# Reshaping an Antibody Interface Against FeaR

The target was FeaR, a transcriptional activator from Klebsiella pneumoniae; the sequence used may represent a single domain. Its binding site was a largely helical surface mixing charged, polar and hydrophobic side chains.

Target sequence: MRPVLHQRDPAPSRREKQFQKIIALIDASIQSEHLRPEWLASETGMSVRSLYRLFADQGLVVAQYIKNRRLDLCAQALQNVHDDEKLAGIGYRWGFSDHSHFSTAFKQRFGVTPGEYRKRCR

Starting antibody Fv: VH: QVQLVQSGAEVKKPGSSVKVSCKASGGTFRKYFYHWVRQAPGQGLEWMGIINLEVEYDYYNQRFKGRVTITADESTSTAYMELSSLRSEDTAVYYCARDNDDGGGNNGLYVWGQGTLVTVSS VL: DIVMTQTPLSLSVTPGQPASISCRSSQSLLNTDGNTLLHWYLQKPGQSPQLLIYEVSNRASGVPDRFSGSGSGTDFTLKISRVEAEDVGVYYCMQSLRTPSTFGQGTKLEIK

Modelled complex:
């Protein structure tokens, strides 16, 4: 045996292909308020329990993954120096239904409020 | 030897709240899904909601949304169901139940508590 | 919500005779892992429900082999090959594919 870097990875397993399909669906649906774990499970033909287990095998919590993905997109929007959109609008644009929950979650992830984050980027 | 032991029967007045406990023994508490199911006298089974601490998932049946809160305390291995704004039609036996622990599949509700009678009368 | 419909709602059986209970779901219960998430419970008089059959046809631990389950898609059947006195109670089918999970109305089995 040789410790060799593979030129190509082996073909993804059925579970890996399934996981990647779900990630793509999340990205395609990320702005929708309807994107919830229950909806995602239904759209992919699996139980909610199966969906959560699939993410747990990747070291992830599906509801937290969706929230974090939305927060990252919000942060990216806040970095745009030409975007004068109100803070509440940015949260709503990326699928948060409540500005208070958006601001709290954002601070938890980035350590600062959305307003502070935008100020530091400008 | 998994057991689910529930709190004792309660008599409540309309408009009040009740909180039923379900103490689990055996296994790692946070790993399992805990369900709540109720049964009105002479009636069938009605699923109320679910919680799992490991994957950070909970869901309340829309029929009870706003009145049902399901929580759990890992340090005491206890799940809780609270039903507020009680009505006479909430008179029922309330069960907690656990589905199977890890999972290659969904083995149904394998372990049930003994049930807690909640009587709502004026 | 997935509607679960049981027939019959009541069944009276002579000991030693077979019994059959039907459960129909309003949509397929097939999960992407190939398992069908349909389960059967028995609630004996004065007791909590107990699991009989999980995922259509698998007997739970301690369940006698006179109980069998079959079906696929939306149509499922619980069979008791020879009914005994201890089989008295209410039988429920349940789906766990979609949240909320839902039960059939129940089938009361009595001995005649």
């Amino acid at each position: 045996m040789r410790p060799v870097l593979h030129q190509r990875d082996p073909a993804p397993s059925r579970r890996e292909k399934q996981f990647q399909k779900i990630i793509a669906l999340i990205d395609a649906s990320i702005q929708s308020e309807h994107l919830r774990p229950e909806w995602l499970a239904s759209e992919t033909g699996m139980s909610v329990r199966s969906l959560y287990r699939l993410f747990a095998d990747q070291g992830l919590v599906v509801a937290q993954y969706i929230k974090n993905r939305r927060l990252d997109l919000c942060a990216q929007a806040l970095q745009n120096v030409h975007d004068d959109e109100k803070l509440a609008g940015i949260g709503y644009r990326w699928g948060f239904s409540d500005h208070s929950h958006f601001s709290t979650a954002f601070k938890q992830r980035f350590g600062v409020t959305p307003g502070e984050y935008r100020k530091r980027c400008r | 030897q998994v057991q689910l032991v529930q709190s004792g029967a309660e008599v409540k007045k309309p408009g009040s709240s009740v909180k039923v406990s379900c103490k689990a023994s055996g296994g790692t508490f946070r790993k399992y899904f805990y369900h709540w199911v109720r049964q009105a006298p002479g009636q069938g089974l009605e699923w109320m909601g679910i919680i799992n601490l490991e994957v950070e998932y909970d869901y309340y049946n829309q029929r009870f949304k706003g009145r049902v809160t399901i929580t759990a305390d890992e340090s005491t291995s206890t799940a809780y169901m609270e039903l507020s704004s009680l009505r006479s039609e909430d008179t029922a036996v309330y069960y907690c139940a656990r589905d199977n622990d890890d999972g290659g599949g969904n083995n149904g509700l394998y372990v049930w508590g003994q049930g807690t009678l909640v009587t709502v009368s004026s | 919500d997935i509607v679960m419909t049981q027939t019959p709602l009541s069944l009276s059986v002579t000991p030693g005779q077979p019994a059959s209970i039907s459960c129909r779901s309003s949509q397929s219960l097939l999960n992407t892992d190939g398992n069908t998430l349909l389960h059967w419970y028995l609630q004996k008089p004065g007791q909590s429900p107990q699991l009989l059959i999980y995922e259509v046809s698998n007997r739970a631990s301690g369940v006698p082999d006179r109980f069998s389950g079959s079906g696929s898609g939306t149509d499922f059947t619980l069979k008791i090959s020879r009914v005994e006195a201890e089989d008295v109670g209410v039988y429920y089918c349940m789906q766990s594919l979609r949240t909320p999970s839902t039960f059939g109305q129940g089938t009361k089995l009595e001995i005649k």

All structures and outcomes here were computed, and remain predictions unverified by measurement. Antibody residues are labelled heavy or light and numbered sequentially along each chain; unlabelled residues belong to FeaR.

Initially, the light chain gripped the Gly45–Ser47 loop, while the heavy chain met Glu38, Val48, Arg49 and Tyr52. Each round mutated the best design so far, called the incumbent.

## Round 1

Heavy Tyr59→Phe/light Leu37→Ile was predicted to reduce affinity and was discarded. Heavy Tyr59, in CDR-H2, had rested against Glu38, while light Leu37, in CDR-L1, grazed Ser47. Removing a hydroxyl beside a carboxylate may have been unfavorable, but the variant could not be placed reliably, leaving the cause open.

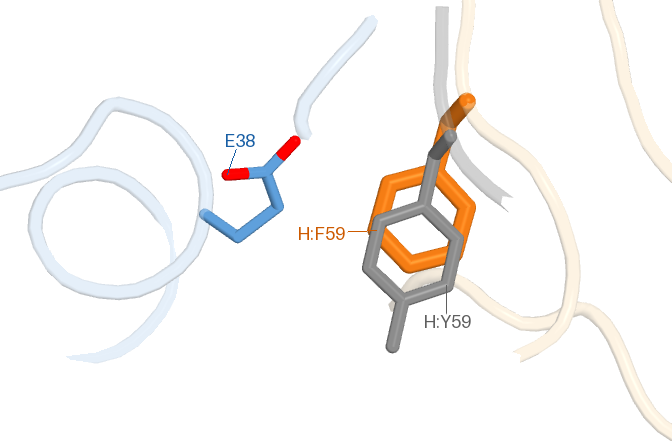
Heavy Tyr59→Phe beside Glu38, with the old side chain gray, the new one orange and the target blue. Only one of the repeated predictions is pictured each time, with dashes for its possible hydrogen bonds; the text counts only contacts that most of the models share.

## Round 2

The sequence containing heavy Tyr57→Phe/light Asn31→Asp/light Thr32→Asp was predicted to bind far more loosely, and the incumbent stayed. Heavy Tyr57 had hydrogen-bonded to Glu38, which a phenylalanine side chain cannot do. In CDR-L1, light Asn31 had bonded to Ser47 and Ser50, and light Thr32 to Arg14, Gln18 and Gly45. No dependable pose emerged to show which disturbance mattered.

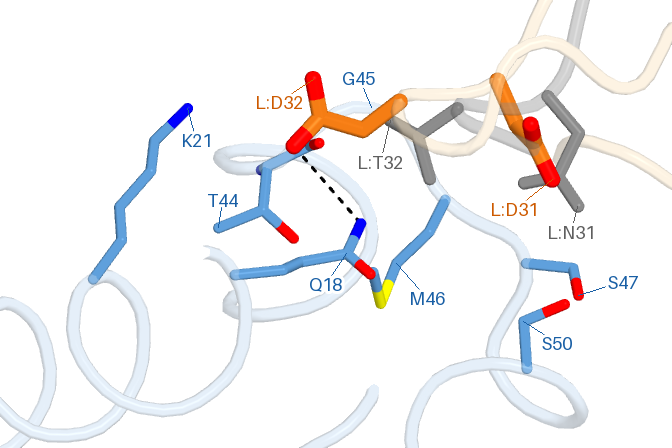
Light Thr32→Asp and light Asn31→Asp near Gln18, Gly45, Met46, Ser47 and Ser50.

## Round 3

With heavy Val55→Ile/light Asn31→Leu/light Asp33→Glu, computed affinity fell far below the incumbent's, so the mutations were dropped. Heavy Val55 had leaned on Tyr52, and light Asp33 had skimmed Arg14. The new arrangement was uncertain, but leucine could not reproduce the side-chain hydrogen bonds of light Asn31, a plausible cost.

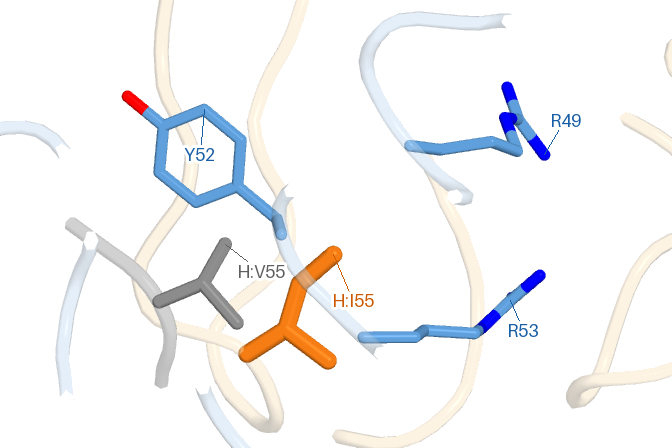
Heavy Val55→Ile near Arg49, Tyr52 and Arg53.

## Round 4

The model suggested that heavy Tyr59→Phe/light Leu97→Asp greatly hindered recognition, and the pair was rejected. Light Leu97, in CDR-L3, had covered Met46 and Ser47. Although no reliable pose resulted, a carboxylate would probably be costly to bury against methionine. That could explain a steeper decline than in round 1, which shared the heavy mutation.

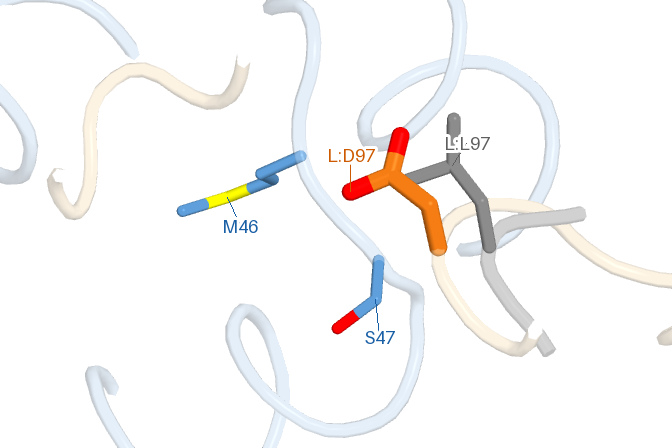
Light Leu97→Asp beside Met46 and Ser47.

## Round 5

The heavy Asp102→Trp/light Leu97→Gln/light Thr99→Met variant looked like a much worse binder in the model and was set aside. Heavy Asp102, in CDR-H3, had only brushed Arg53, as light Thr99 had Val48. New contacts could not be assigned. A polar residue again replaced light Leu97, though trading an acid for a bulky ring near Arg53 may also have hurt.

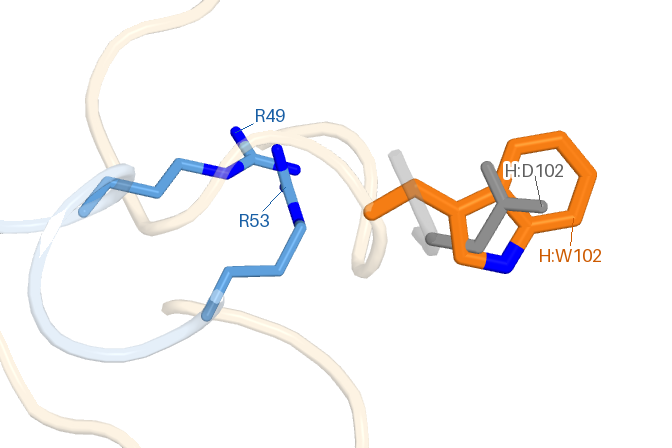
Heavy Asp102→Trp, overlaid on the earlier pose, near Arg49 and Arg53.

## Round 6

Heavy Val55→Trp/light Leu97→Phe was predicted to enhance affinity and became the incumbent. Where valine had met Tyr52, heavy Trp55 also reached Arg49 and Arg53. Light Phe97 kept the contacts with Met46 and Ser47 and added Gly45. Broad aromatic rings probably covered these surfaces more fully, although neither mutation was tested alone.

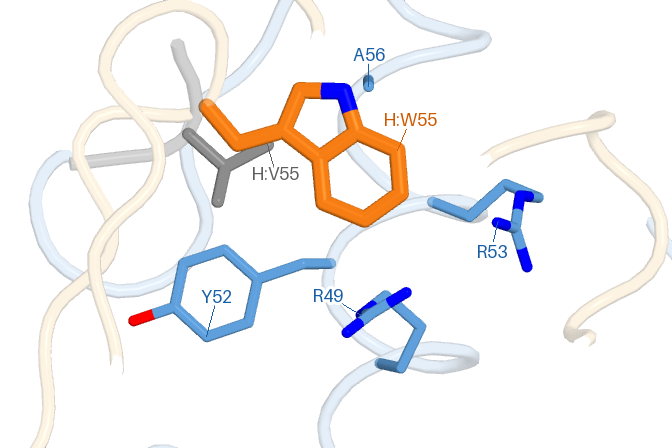
Heavy Val55→Trp among Arg49, Tyr52, Arg53 and Ala56.

## Round 7

The sequence containing heavy Glu56→Tyr/heavy Gly103→Phe/light Asn31→Val was expected to bind much more loosely and was not kept. Heavy Glu56 had lain at the edge of Val61, and the backbone of heavy Gly103 had hydrogen-bonded to Arg53. The variant's placement was unclear. Phenylalanine may have distorted CDR-H3, while valine lacked the polar group that had engaged Ser47 and Ser50.

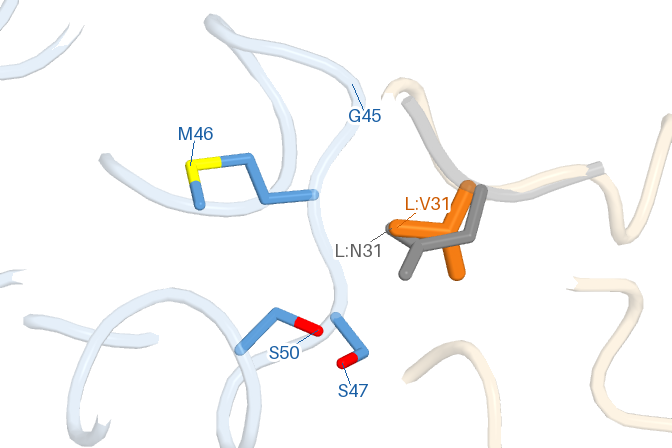
Light Asn31→Val near Gly45, Met46, Ser47 and Ser50.

## Round 8

With light Asp33→Asn/light Thr99→Arg, predicted affinity diminished sharply, and the incumbent stood. Light Asp33 had made only glancing contact with Ser50, and light Thr99 with Glu38 and Val48. These contacts explained little, and no trustworthy pose emerged. Making the antibody more positive near an arginine-bearing helix was one possible liability.

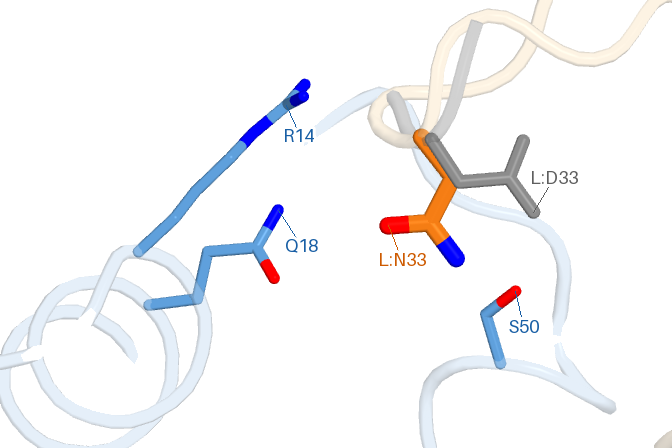
Light Asp33→Asn, overlaid on the earlier pose, near Arg14, Gln18 and Ser50.

## Round 9

The model suggested that heavy Phe33→Arg/light Asn31→Asp/light Asn35→Asp enhanced recognition, and all three were carried forward. Light Asp35 formed a salt bridge with Arg49, where asparagine had lacked a steady partner. Light Asp31 preserved the bonds to the Ser47 backbone and Ser50 and also engaged the Ser47 side chain, so this mutation from round 2 was acceptable in different company.

Heavy Arg33, in CDR-H1, gave up phenylalanine's packing against Arg49. That arginine also lost heavy Asp99 as a salt-bridge partner but gained light Asp33. Heavy Trp55 exchanged its Arg53 contact for a backbone hydrogen bond to Tyr52. The more acidic CDR-L1 plausibly outweighed the losses.

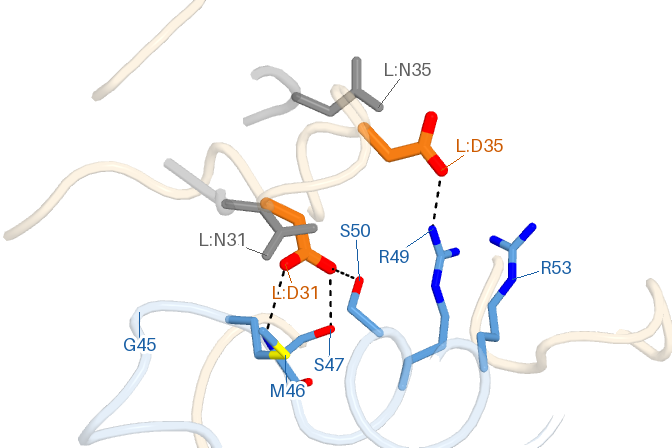
Light Asn31→Asp and light Asn35→Asp near Ser47, Arg49, Ser50 and Arg53.

## Round 10

The heavy Glu56→Gln/heavy Asp58→Trp/heavy Asn106→Tyr variant was modelled as a worse binder than the incumbent and was discarded. Heavy Glu56 had by then formed a salt bridge with Lys67; neutral glutamine merely grazed Ala63 and Gln64. Heavy Trp58 lost the backbone hydrogen bond to Arg36, and heavy position 106 had no lasting contact before or after. The lost polar contacts in CDR-H2 offered the likeliest explanation.

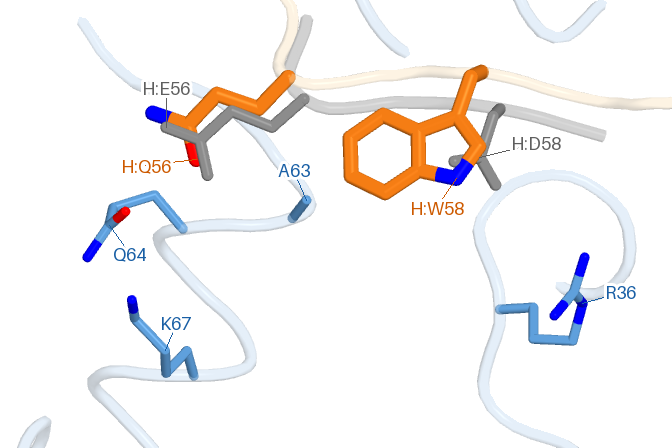
Heavy Glu56→Gln and heavy Asp58→Trp near Arg36, Ala63, Gln64 and Lys67.

## Round 11

Heavy Gly104→Glu/light Arg98→Leu was predicted to reduce affinity greatly and was rejected. Light Leu98 still lay against Ser42 but lost arginine's hydrogen bond to the Met46 backbone. Heavy Gly104 had brushed Arg49 and Arg53, whereas glutamate brushed only Arg53. The heavy Trp55 backbone bond to Tyr52 also disappeared, suggesting a wider shift, perhaps from stiffening CDR-H3.

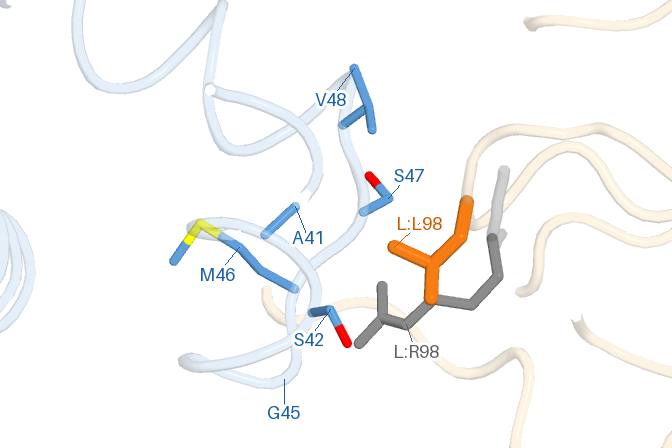
Light Arg98→Leu near Ser42, Gly45, Met46 and Ser47.

## Round 12

The sequence containing heavy Gly105→Arg/light Thr32→Ser/light Phe97→Leu bound far more loosely in the model, so the incumbent remained. Light Thr32 and light Phe97 had both pressed against Met46, and smaller side chains probably covered it less well. Replacing heavy Gly105 also risked putting positive charge beside Arg49. Without a credible pose, both explanations stayed tentative.

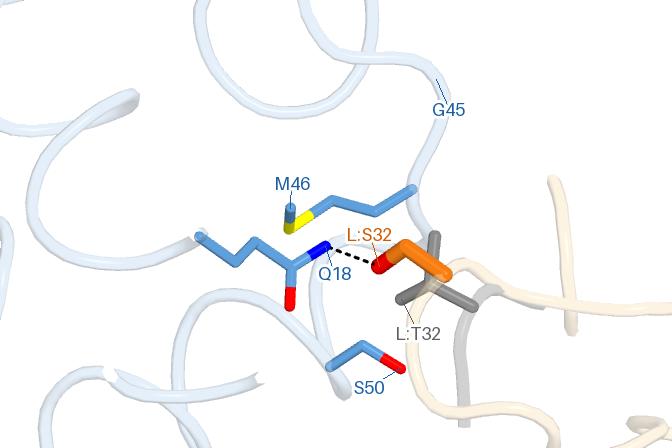
Light Thr32→Ser near Gln18, Gly45, Met46 and Ser50.

## Round 13

With heavy Asn52→Ala/heavy Glu56→Asp/light Arg98→Gln, predicted affinity improved, giving a new incumbent. Heavy Asp56 kept the Lys67 salt bridge and settled against Gln64, suggesting that the shorter acid fitted well. Heavy position 52 had no stable target contact in either form. Light Gln98 lost the Met46 backbone bond and scarcely reached Ser42, so that bond was evidently dispensable here. Meanwhile, heavy Tyr57 and light Thr99 gained packing against Glu38.

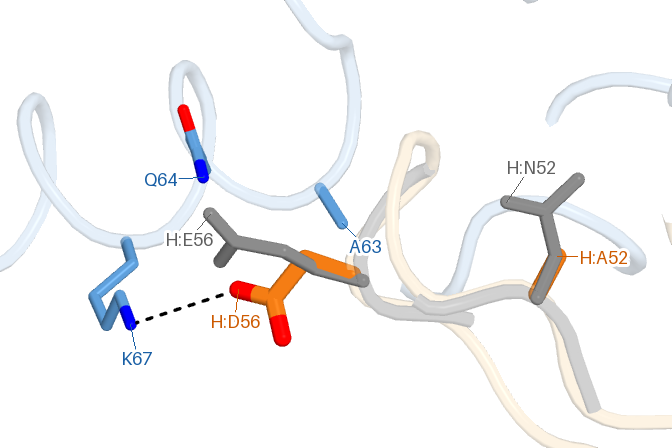
Heavy Glu56→Asp and heavy Asn52→Ala, shown with Ala63, Gln64 and Lys67.

## Round 14

The model suggested that heavy Glu54→Ile/heavy Trp55→Leu/light Glu55→Tyr severely hindered recognition, and the set was dropped. Heavy Glu54 had only skimmed Val61, but heavy Trp55 had spanned Val48, Arg49 and Tyr52, and light Glu55, in CDR-L2, had formed a salt bridge with Arg49. The new geometry was unresolved; losing the large ring, the charge pairing or both probably mattered.

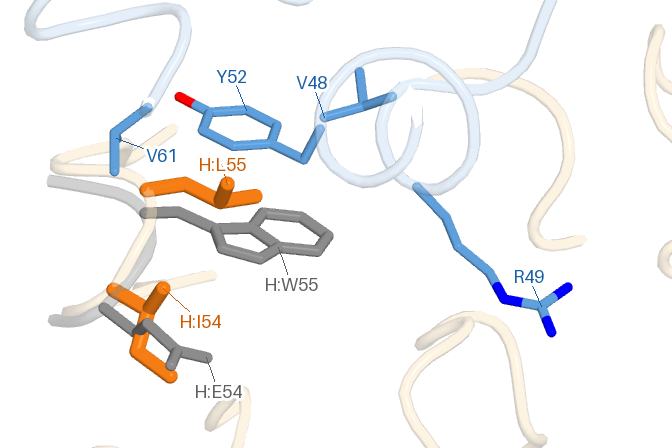
Heavy Trp55→Leu and heavy Glu54→Ile, overlaid on the earlier pose, near Val48, Arg49, Tyr52 and Val61.

## The final design

The round 13 design was best overall, with a confidently modelled interface and far better predicted binding than the start. It combined the mutations of rounds 6, 9 and 13.

Final sequence: VH: QVQLVQSGAEVKKPGSSVKVSCKASGGTFRKYRYHWVRQAPGQGLEWMGIIALEWDYDYYNQRFKGRVTITADESTSTAYMELSSLRSEDTAVYYCARDNDDGGGNNGLYVWGQGTLVTVSS VL: DIVMTQTPLSLSVTPGQPASISCRSSQSLLDTDGDTLLHWYLQKPGQSPQLLIYEVSNRASGVPDRFSGSGSGTDFTLKISRVEAEDVGVYYCMQSFQTPSTFGQGTKLEIK

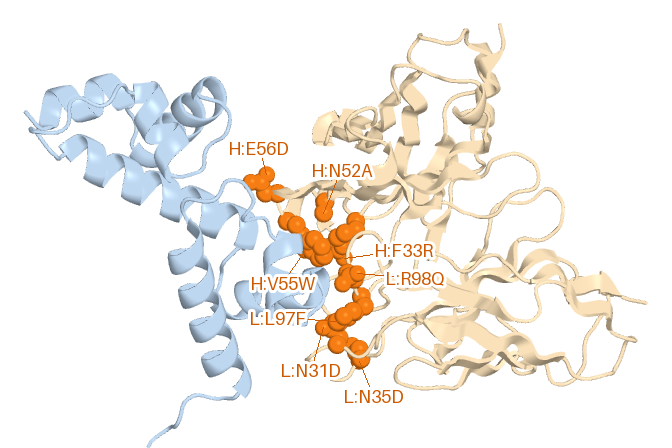
The final complex, with FeaR pale blue, the antibody pale orange and side chains differing from the start as orange spheres.

## What FeaR wants from a binder

The predictions favored acids facing the target's basic residues: heavy Asp101, light Asp35 and light Glu55 around Arg49, light Asp33 at Arg53, and heavy Asp56 at Lys67. They also favored aromatic cover, with heavy Trp55 and heavy Tyr57 over Val48 and Tyr52, heavy Tyr57 and heavy Tyr59 against Glu38, and light Phe97 joining light Thr32 on Met46. Light position 31 suited a small hydrogen-bonding side chain facing Ser47 and Ser50.

The predictions disfavored variants with hydrophobic residues at light 31, polar residues at light 97, tyrosines stripped of their hydroxyls near Glu38, or larger replacements for the CDR-H3 glycines. Because mutations always came in groups, each of these preferences remains an inference.